Binder substitutions against the thioesterase YigI

The target was the medium/long-chain acyl-CoA thioesterase YigI from Alphaproteobacteria.

Target sequence: MLGPLQEAAVMTEFQPRSPDFRNWIRPVLGRQPFMQWLGVEVTCCDPGLVELAIRPRPEMTQHTGDLHAGVIAGLADNAAGGAAGTLTVPEGVPVTVEYKINFLAPARGERILARAQVLKPGRTLLIVEARVTAENRGETSLVATMLATMTPVAVPGLKPPPG

Starting minibinder: SSLSLSGFGKMKNFREVLELYTSLMRRAQRDLDRELDRLGKGATREARQKAILKYHDRAKRISLAQHDRVEELEREEDERRRR

Computed backbone of the complex, before any changes:
């Protein structure tokens, strides 16, 4: 029986603007200084769908020992931007207009994953949903949900990666 | 000014759409606040999560409706420019 995250992924298919969108998106997600500081692993990068994973470190936690809310939000926001970017590059780089995040449970575990899915693409706005889960000793829990609005912005002089 | 590429600020109808859907979002937030008050401090985590996820789904529907309205305005503007 498929879980909600697997069912959501199966139900949506989008067409990227470029067949080589992964060459644009994966390096951005892996090479930004903030993403490197987080130690991000890109576990999924498909049209309209990006999943990022991190392994919590002590400097990422707040006084309670739980992952800091800002780390959770930053991970989800970057996943949402990546998901939108798979559909907008090379014509536009997605930027965040606004988001709303709901913290549902403490984030503790061996891995924290943010899975972002575009709900509606568009010329002016893209609506993206992200779900943040914590994996701990084989169990998975939903720790946050995000609803984000992205807009593509042209970046004059932006060069594609080779090949 | 010939700032046809200047973005949202020059589209009066977009401002009206943003104001409407901001109002709908605020109402959704107030409804969540009332539900959380009704549940009280003794509510289980499951009860709180259920209320918050219901709000999330409502906010999602509002955001998707806003998106549809923005796309309608874009199509109307494209048709107006084509004669």
């Amino acid at each position: 029986m498929l879980g909600p995250l697997q069912e959501a992924a199966v139900m949506t298919e989008f067409q990227p603007r470029s067949p080589d969108f992964r060459n644009w998106i994966r390096p951005v997600l892996g090479r930004q200084p903030f993403m490197q500081w987080l130690g991000v692993e890109v576990t999924c990068c498909d049209p309209g769908l990006v999943e990022l994973a991190i392994r919590p470190r002590p400097e990422m936690t707040q006084h309670t020992g739980d992952l800091h809310a800002g780390v959770i939000a930053g991970l989800a926001d970057n996943a949402a931007g990546g998901a939108a970017g798979t559909l907008t590059v090379p014509e536009g780089v997605p930027v965040t207009v606004e988001y709303k995040i709901n913290f549902l449970a403490p984030a503790r575990g061996e891995r924290i994953l943010a899975r972002a899915q575009v709900l509606k693409p568009g010329r002016t706005l893209l609506i993206v949903e992200a779900r943040v889960t914590a994996e701990n000793r084989g169990e998975t829990s939903l720790v946050a949900t995000m609803l984000a609005t992205m807009t593509p912005v042209a970046v004059p002089g932006l060069k594609p990666p080779p090949g | 000014s010939s700032l046809s590429l200047s973005g949202f600020g020059k589209m009066k109808n977009f401002r009206e759409v943003l104001e409407l859907y901001t109002s709908l979002m605020r109402r959704a937030q107030r409804d969540l606040d009332r539900e959380l008050d009704r549940l009280g401090k003794g509510a289980t985590r499951e009860a709180r999560q259920k209320a918050i996820l219901k709000y999330h789904d409502r906010a999602k529907r509002i955001s998707l409706a806003q998106h549809d309205r923005v796309e309608e305005l874009e199509r109307e503007e494209d048709e107006r420019r084509r004669r």

All structures and changes in binding described here were computed, and none was measured.

1. I52K, in the binder's third helix, was predicted to boost binding greatly over the starting design. Lysine kept isoleucine's contacts with target Asn102 and Leu104 and added a hydrogen bond to the backbone of target Phe103. Its long carbon chain and polar tip probably let it do both jobs. Binder Tyr21 also engaged target Glu98. This mutant became the reference, the design on which further substitutions were made.

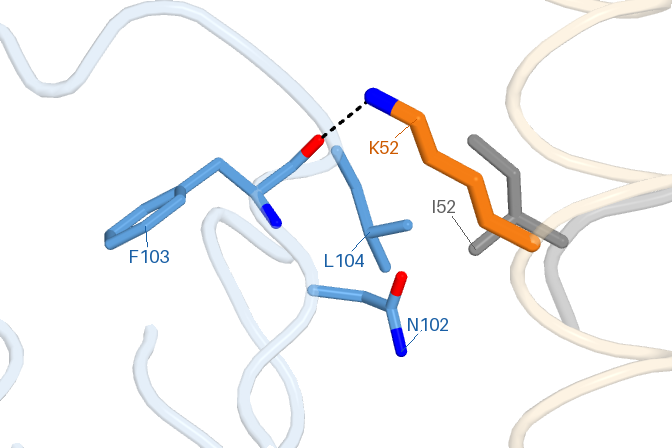
I52K beside target Asn102, Phe103 and Leu104, with the old side chain gray, the new one orange and target residues blue. Throughout, dashed lines are the polar contacts of just the one model drawn; the discussion ignores those that don't recur across predictions.

2. With Q66M/E74D, the modelled interface improved. Met66 lay against target Leu125, as glutamine had, and Asp74 kept the salt bridge to target Arg123 and hydrogen bond to Thr124. Methionine may suit a leucine neighbour better, but the unchanged contacts did not explain the gain. Both substitutions were carried forward.

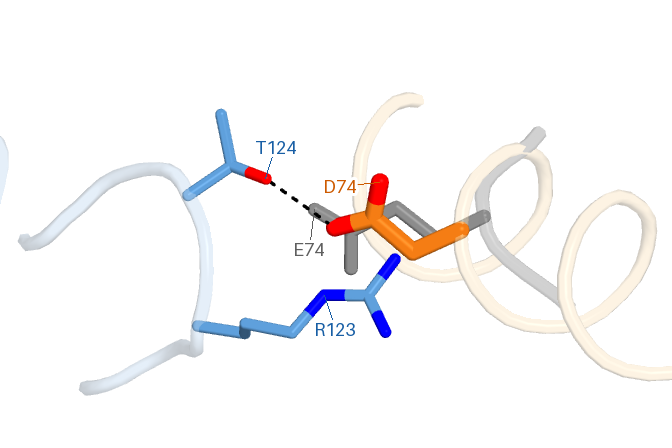
E74D with target Arg123 and Thr124.

3. L5S/D74A left predicted binding unchanged. Binder position 5 had no lasting target contact either way. Ala74 gave up the bonds to target Arg123 and Thr124, while binder Glu71 gained hydrogen bonds to the backbone of both, perhaps compensating. Neither substitution was kept.

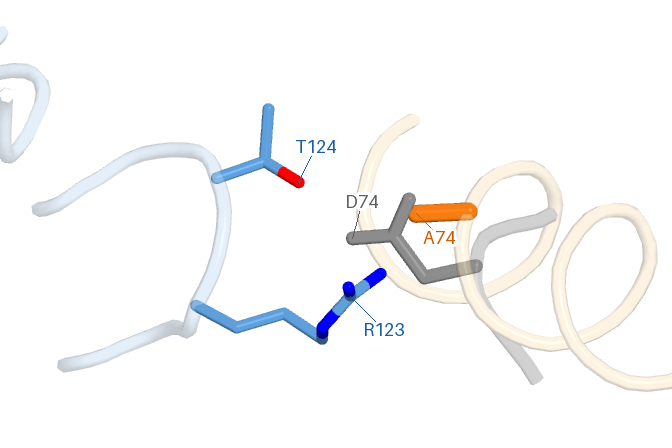
D74A with target Arg123 and Thr124.

4. Y21G, in the second helix, scored far below the reference. Tyrosine had hydrogen-bonded to Glu98 and Lys100 on a target strand, and glycine made no steady contact. Removing the large side chain probably left a gap, and glycine may also have loosened the helix. Tyr21 stayed.

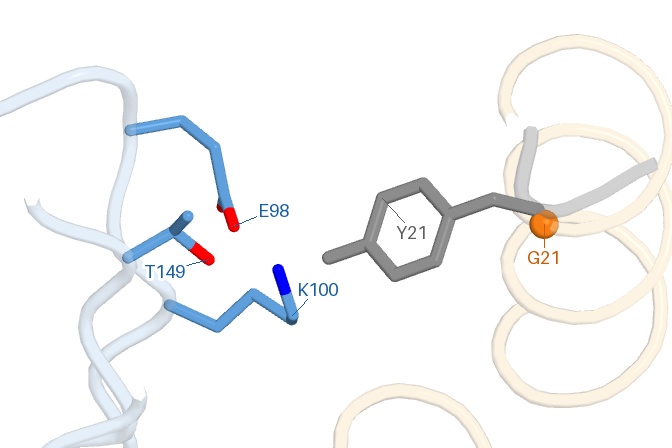
Y21G with target Glu98, Lys100 and Thr149.

5. T22S/H56A/H67F sharply reduced predicted binding and was discarded. Binder position 22 made no steady contact. Ala56 lost histidine's hydrogen bond to target Glu129 and its close fit against Thr145, Met146 and Leu147. Phe67 still nestled against the target but could not hydrogen-bond to the backbone of target Pro121 and Leu125. The loss of either histidine, or both, could have been responsible.

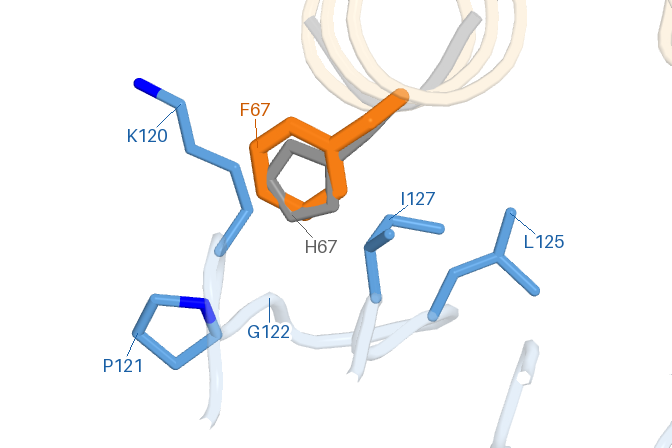
H67F among target Lys120, Pro121, Gly122, Leu125 and Ile127.

6. The R45Q/S63L mutant was expected to be a weaker binder. Locally it gained contacts: Gln45 bonded to the backbone of target Leu104, and Leu63 reached target Leu147 as well as Ile127. However, binder Tyr21 lost its bond to target Lys100, and binder Lys52 left target Asn102. These distant losses may have outweighed the gains, and the reference stood.

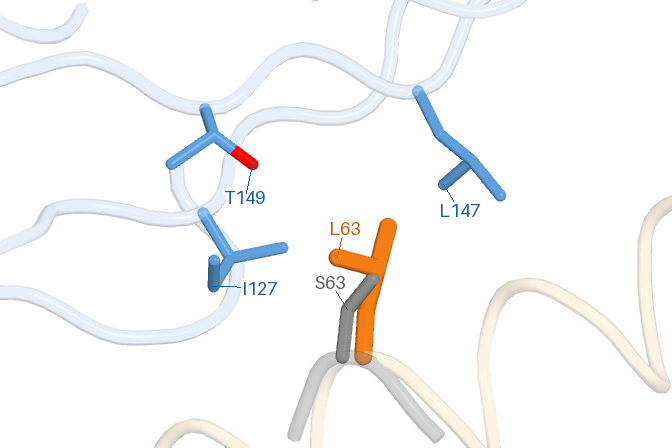
S63L with target Ile127, Leu147 and Thr149.

7. M25E/Q49W/D68Q scored about level with the reference and was not adopted. Glu25 only grazed target Lys100, Trp49 rested on target Leu104 without glutamine's backbone hydrogen bond, and Gln68 lost the salt bridge to target Lys120. Those interactions were either dispensable or offset by new ones, such as binder Arg45 against target Pro106.

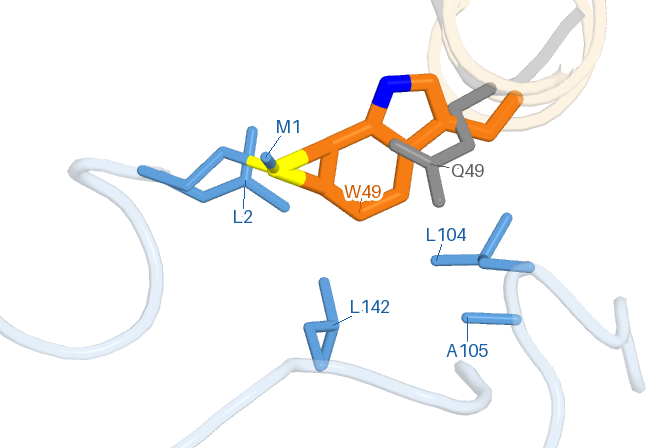
Q49W with target Met1, Leu2, Leu104, Ala105 and Leu142.

8. With L53W/D74H, the modelled interface deteriorated badly, and the pair was dropped. Leu53 had touched target Leu104, whereas tryptophan lay against target Arg131, Leu142 and Thr145. Binder His56 lost its contact with that threonine, which suggested crowding. His74 kept the hydrogen bond to target Thr124 but not the salt bridge to Arg123. The two effects could not be separated.

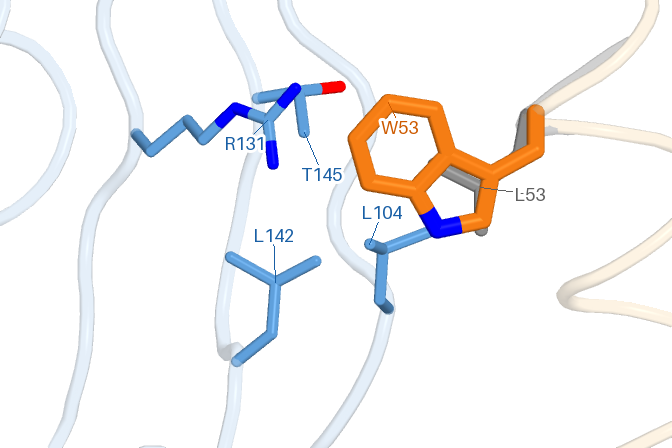
L53W with target Leu104, Arg131, Leu142 and Thr145.

9. R45K/L53I/L64E was predicted to diminish binding greatly and was set aside. Lys45 had no steady partner, and Ile53 scarcely reached target Leu104. Leu64 had covered target Leu119, Lys120 and Ile127, but glutamate retained only the lysine. Weaker hydrophobic contact at two sites was a plausible cause, since a carboxylate is a poor partner for nonpolar side chains.

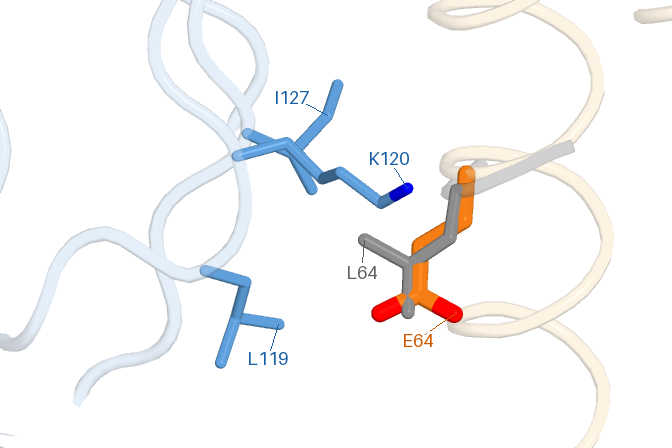
L64E with target Leu119, Lys120 and Ile127.

10. Q49T/H56A scored below the reference, which was retained. Thr49 preserved both the contact with target Leu104 and the hydrogen bond to its backbone. Ala56 again lost the bond to target Glu129 and most contact with the strand from Thr145 to Leu147. The missing histidine was therefore the likelier cause, although that substitution was not tested alone.

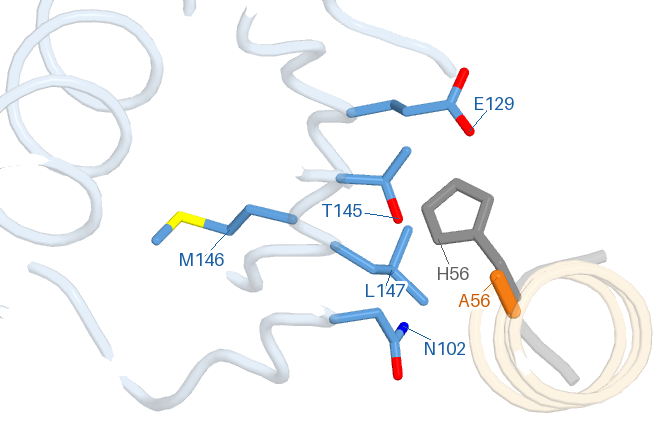
H56A with target Asn102, Glu129, Thr145, Met146 and Leu147.

11. For H67Y/E71M/D74N, predicted binding was much reduced. Tyr67 kept the backbone hydrogen bond to target Pro121 but lost both bond and contact with Leu125, perhaps because the larger ring fitted this loop poorly. Binder position 71 remained marginal, and Asn74 lost aspartate's bonds to target Arg123 and Thr124. The binder's second helix also loosened its hold on target Lys100. None of the three was kept.

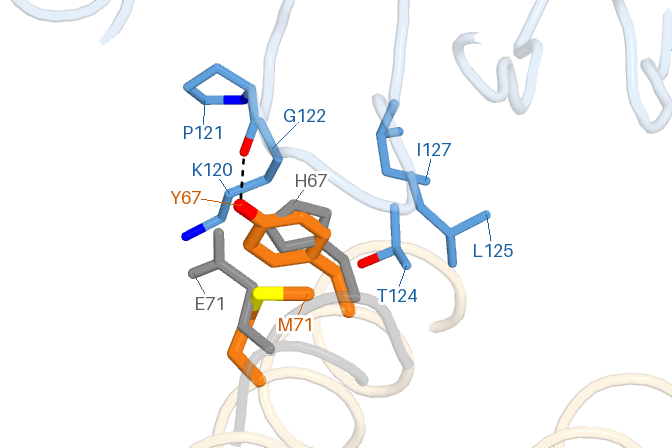
H67Y/E71M with target Lys120, Pro121, Gly122, Thr124, Leu125 and Ile127.

12. The F14L/Y21F/Y55N mutant was expected to be a stronger binder. Leu14 only brushed target Thr124 and Leu125. Phe21 gave up tyrosine's hydrogen bonds but leaned on target Glu98; taken with the glycine result, this suggested that the ring mattered more than the hydroxyl. Where Tyr55 had simply touched target Asn102, Asn55 hydrogen-bonded to it and to target Lys100, which also gained a bond from binder Gln29. This polar network may have helped, though no substitution was isolated. All three entered the reference.

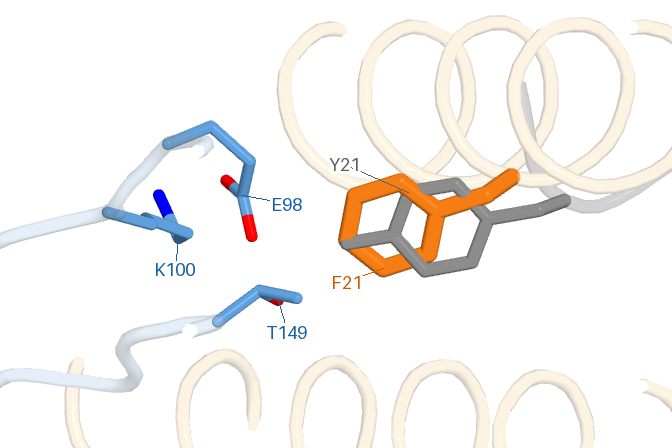
Y21F with target Glu98, Lys100 and Thr149.

13. V70Q/D74L scored far below the new reference and was rejected. Gln70 kept valine's contact with target Leu125 but not with Thr124. Leu74 lay against target Arg123 and Thr124 without any of aspartate's polar bonds. Because alanine had been tolerated at binder position 74, the lost salt bridge alone seemed an insufficient explanation; leucine's bulk or the loss of valine may have contributed.

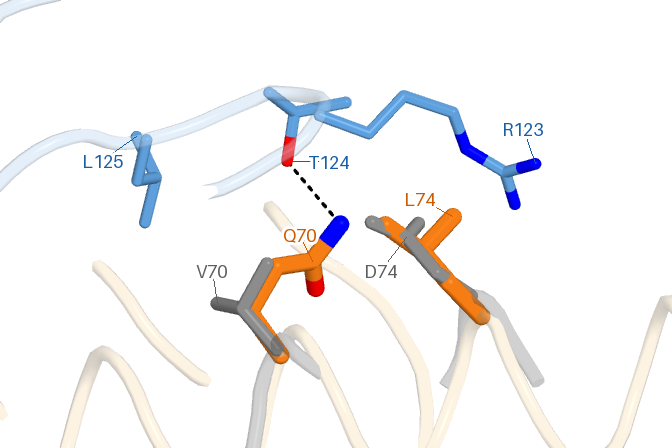
V70Q/D74L with target Arg123, Thr124 and Leu125.

14. H67P made the modelled interface deteriorate severely. Proline still touched target Lys120, Leu125 and Ile127, but the hydrogen bonds to the backbone of Pro121 and Leu125 vanished. Phenylalanine and tyrosine had also lost one or both, so these bonds probably mattered, although proline may additionally have distorted the third helix. His67 stayed.

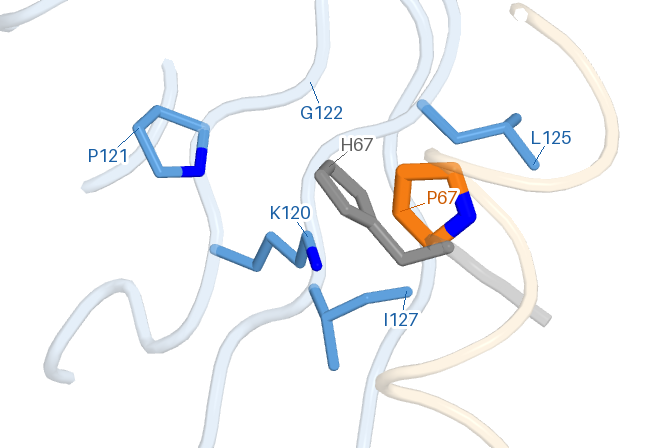
H67P among target Lys120, Pro121, Gly122, Leu125 and Ile127.

15. L14Y/A59K reduced predicted binding and was not carried forward. Tyr14 found no steady target contact. Lys59 sat against target Lys100, as alanine had, but binder Gln29 and Asn55 lost their hydrogen bonds to that lysine, and Asn55 also lost its bond to target Asn102. A long, positive side chain beside another lysine may have disrupted the network.

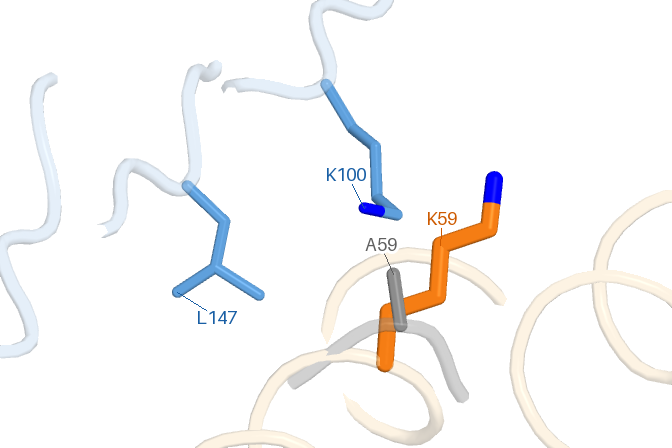
A59K with target Lys100 and Leu147.

The best design overall was mutant 12, which carried F14L/Y21F/I52K/Y55N/Q66M/E74D and was predicted to bind far better than the starting design.

Final sequence: SSLSLSGFGKMKNLREVLELFTSLMRRAQRDLDRELDRLGKGATREARQKAKLKNHDRAKRISLAMHDRVEELDREEDERRRR

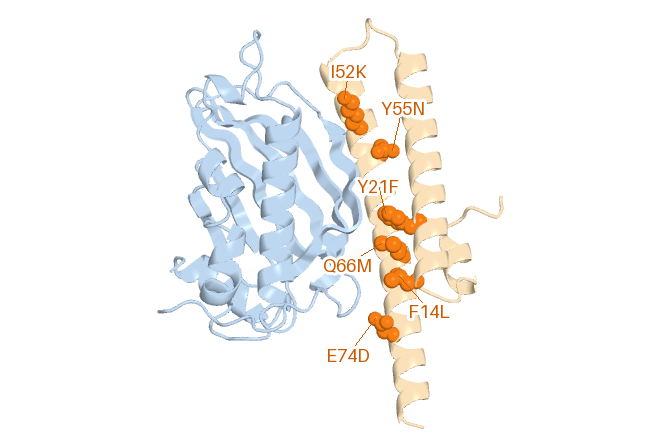
The final complex, with the target pale blue, the binder pale orange and side chains that differ from the start as orange spheres.

For this target, the predictions favored a binder helix that combined nonpolar contact with hydrogen bonds to the target's backbone. The clearest gain came from lysine at binder position 52, reaching target Phe103. Histidine was preferred at position 67, bonding to the target loop at Pro121 and Leu125, and probably at 56, bonding to target Glu129. Position 21 appeared to need an aromatic ring beside target Glu98.

On the weaker evidence of combined substitutions, the predictions favored the binder's hydrophobic Leu53, Leu64, Met66 and Val70, a compact polar Asn55 and small Ala59 near target Lys100, and Asp74 near target Arg123, where alanine was also tolerated. They disfavored glycine at binder position 21 and proline at 67 and, less certainly, alanine at 56, larger side chains at 53, 63 or 67, an acid at 64 and a positive charge at 59.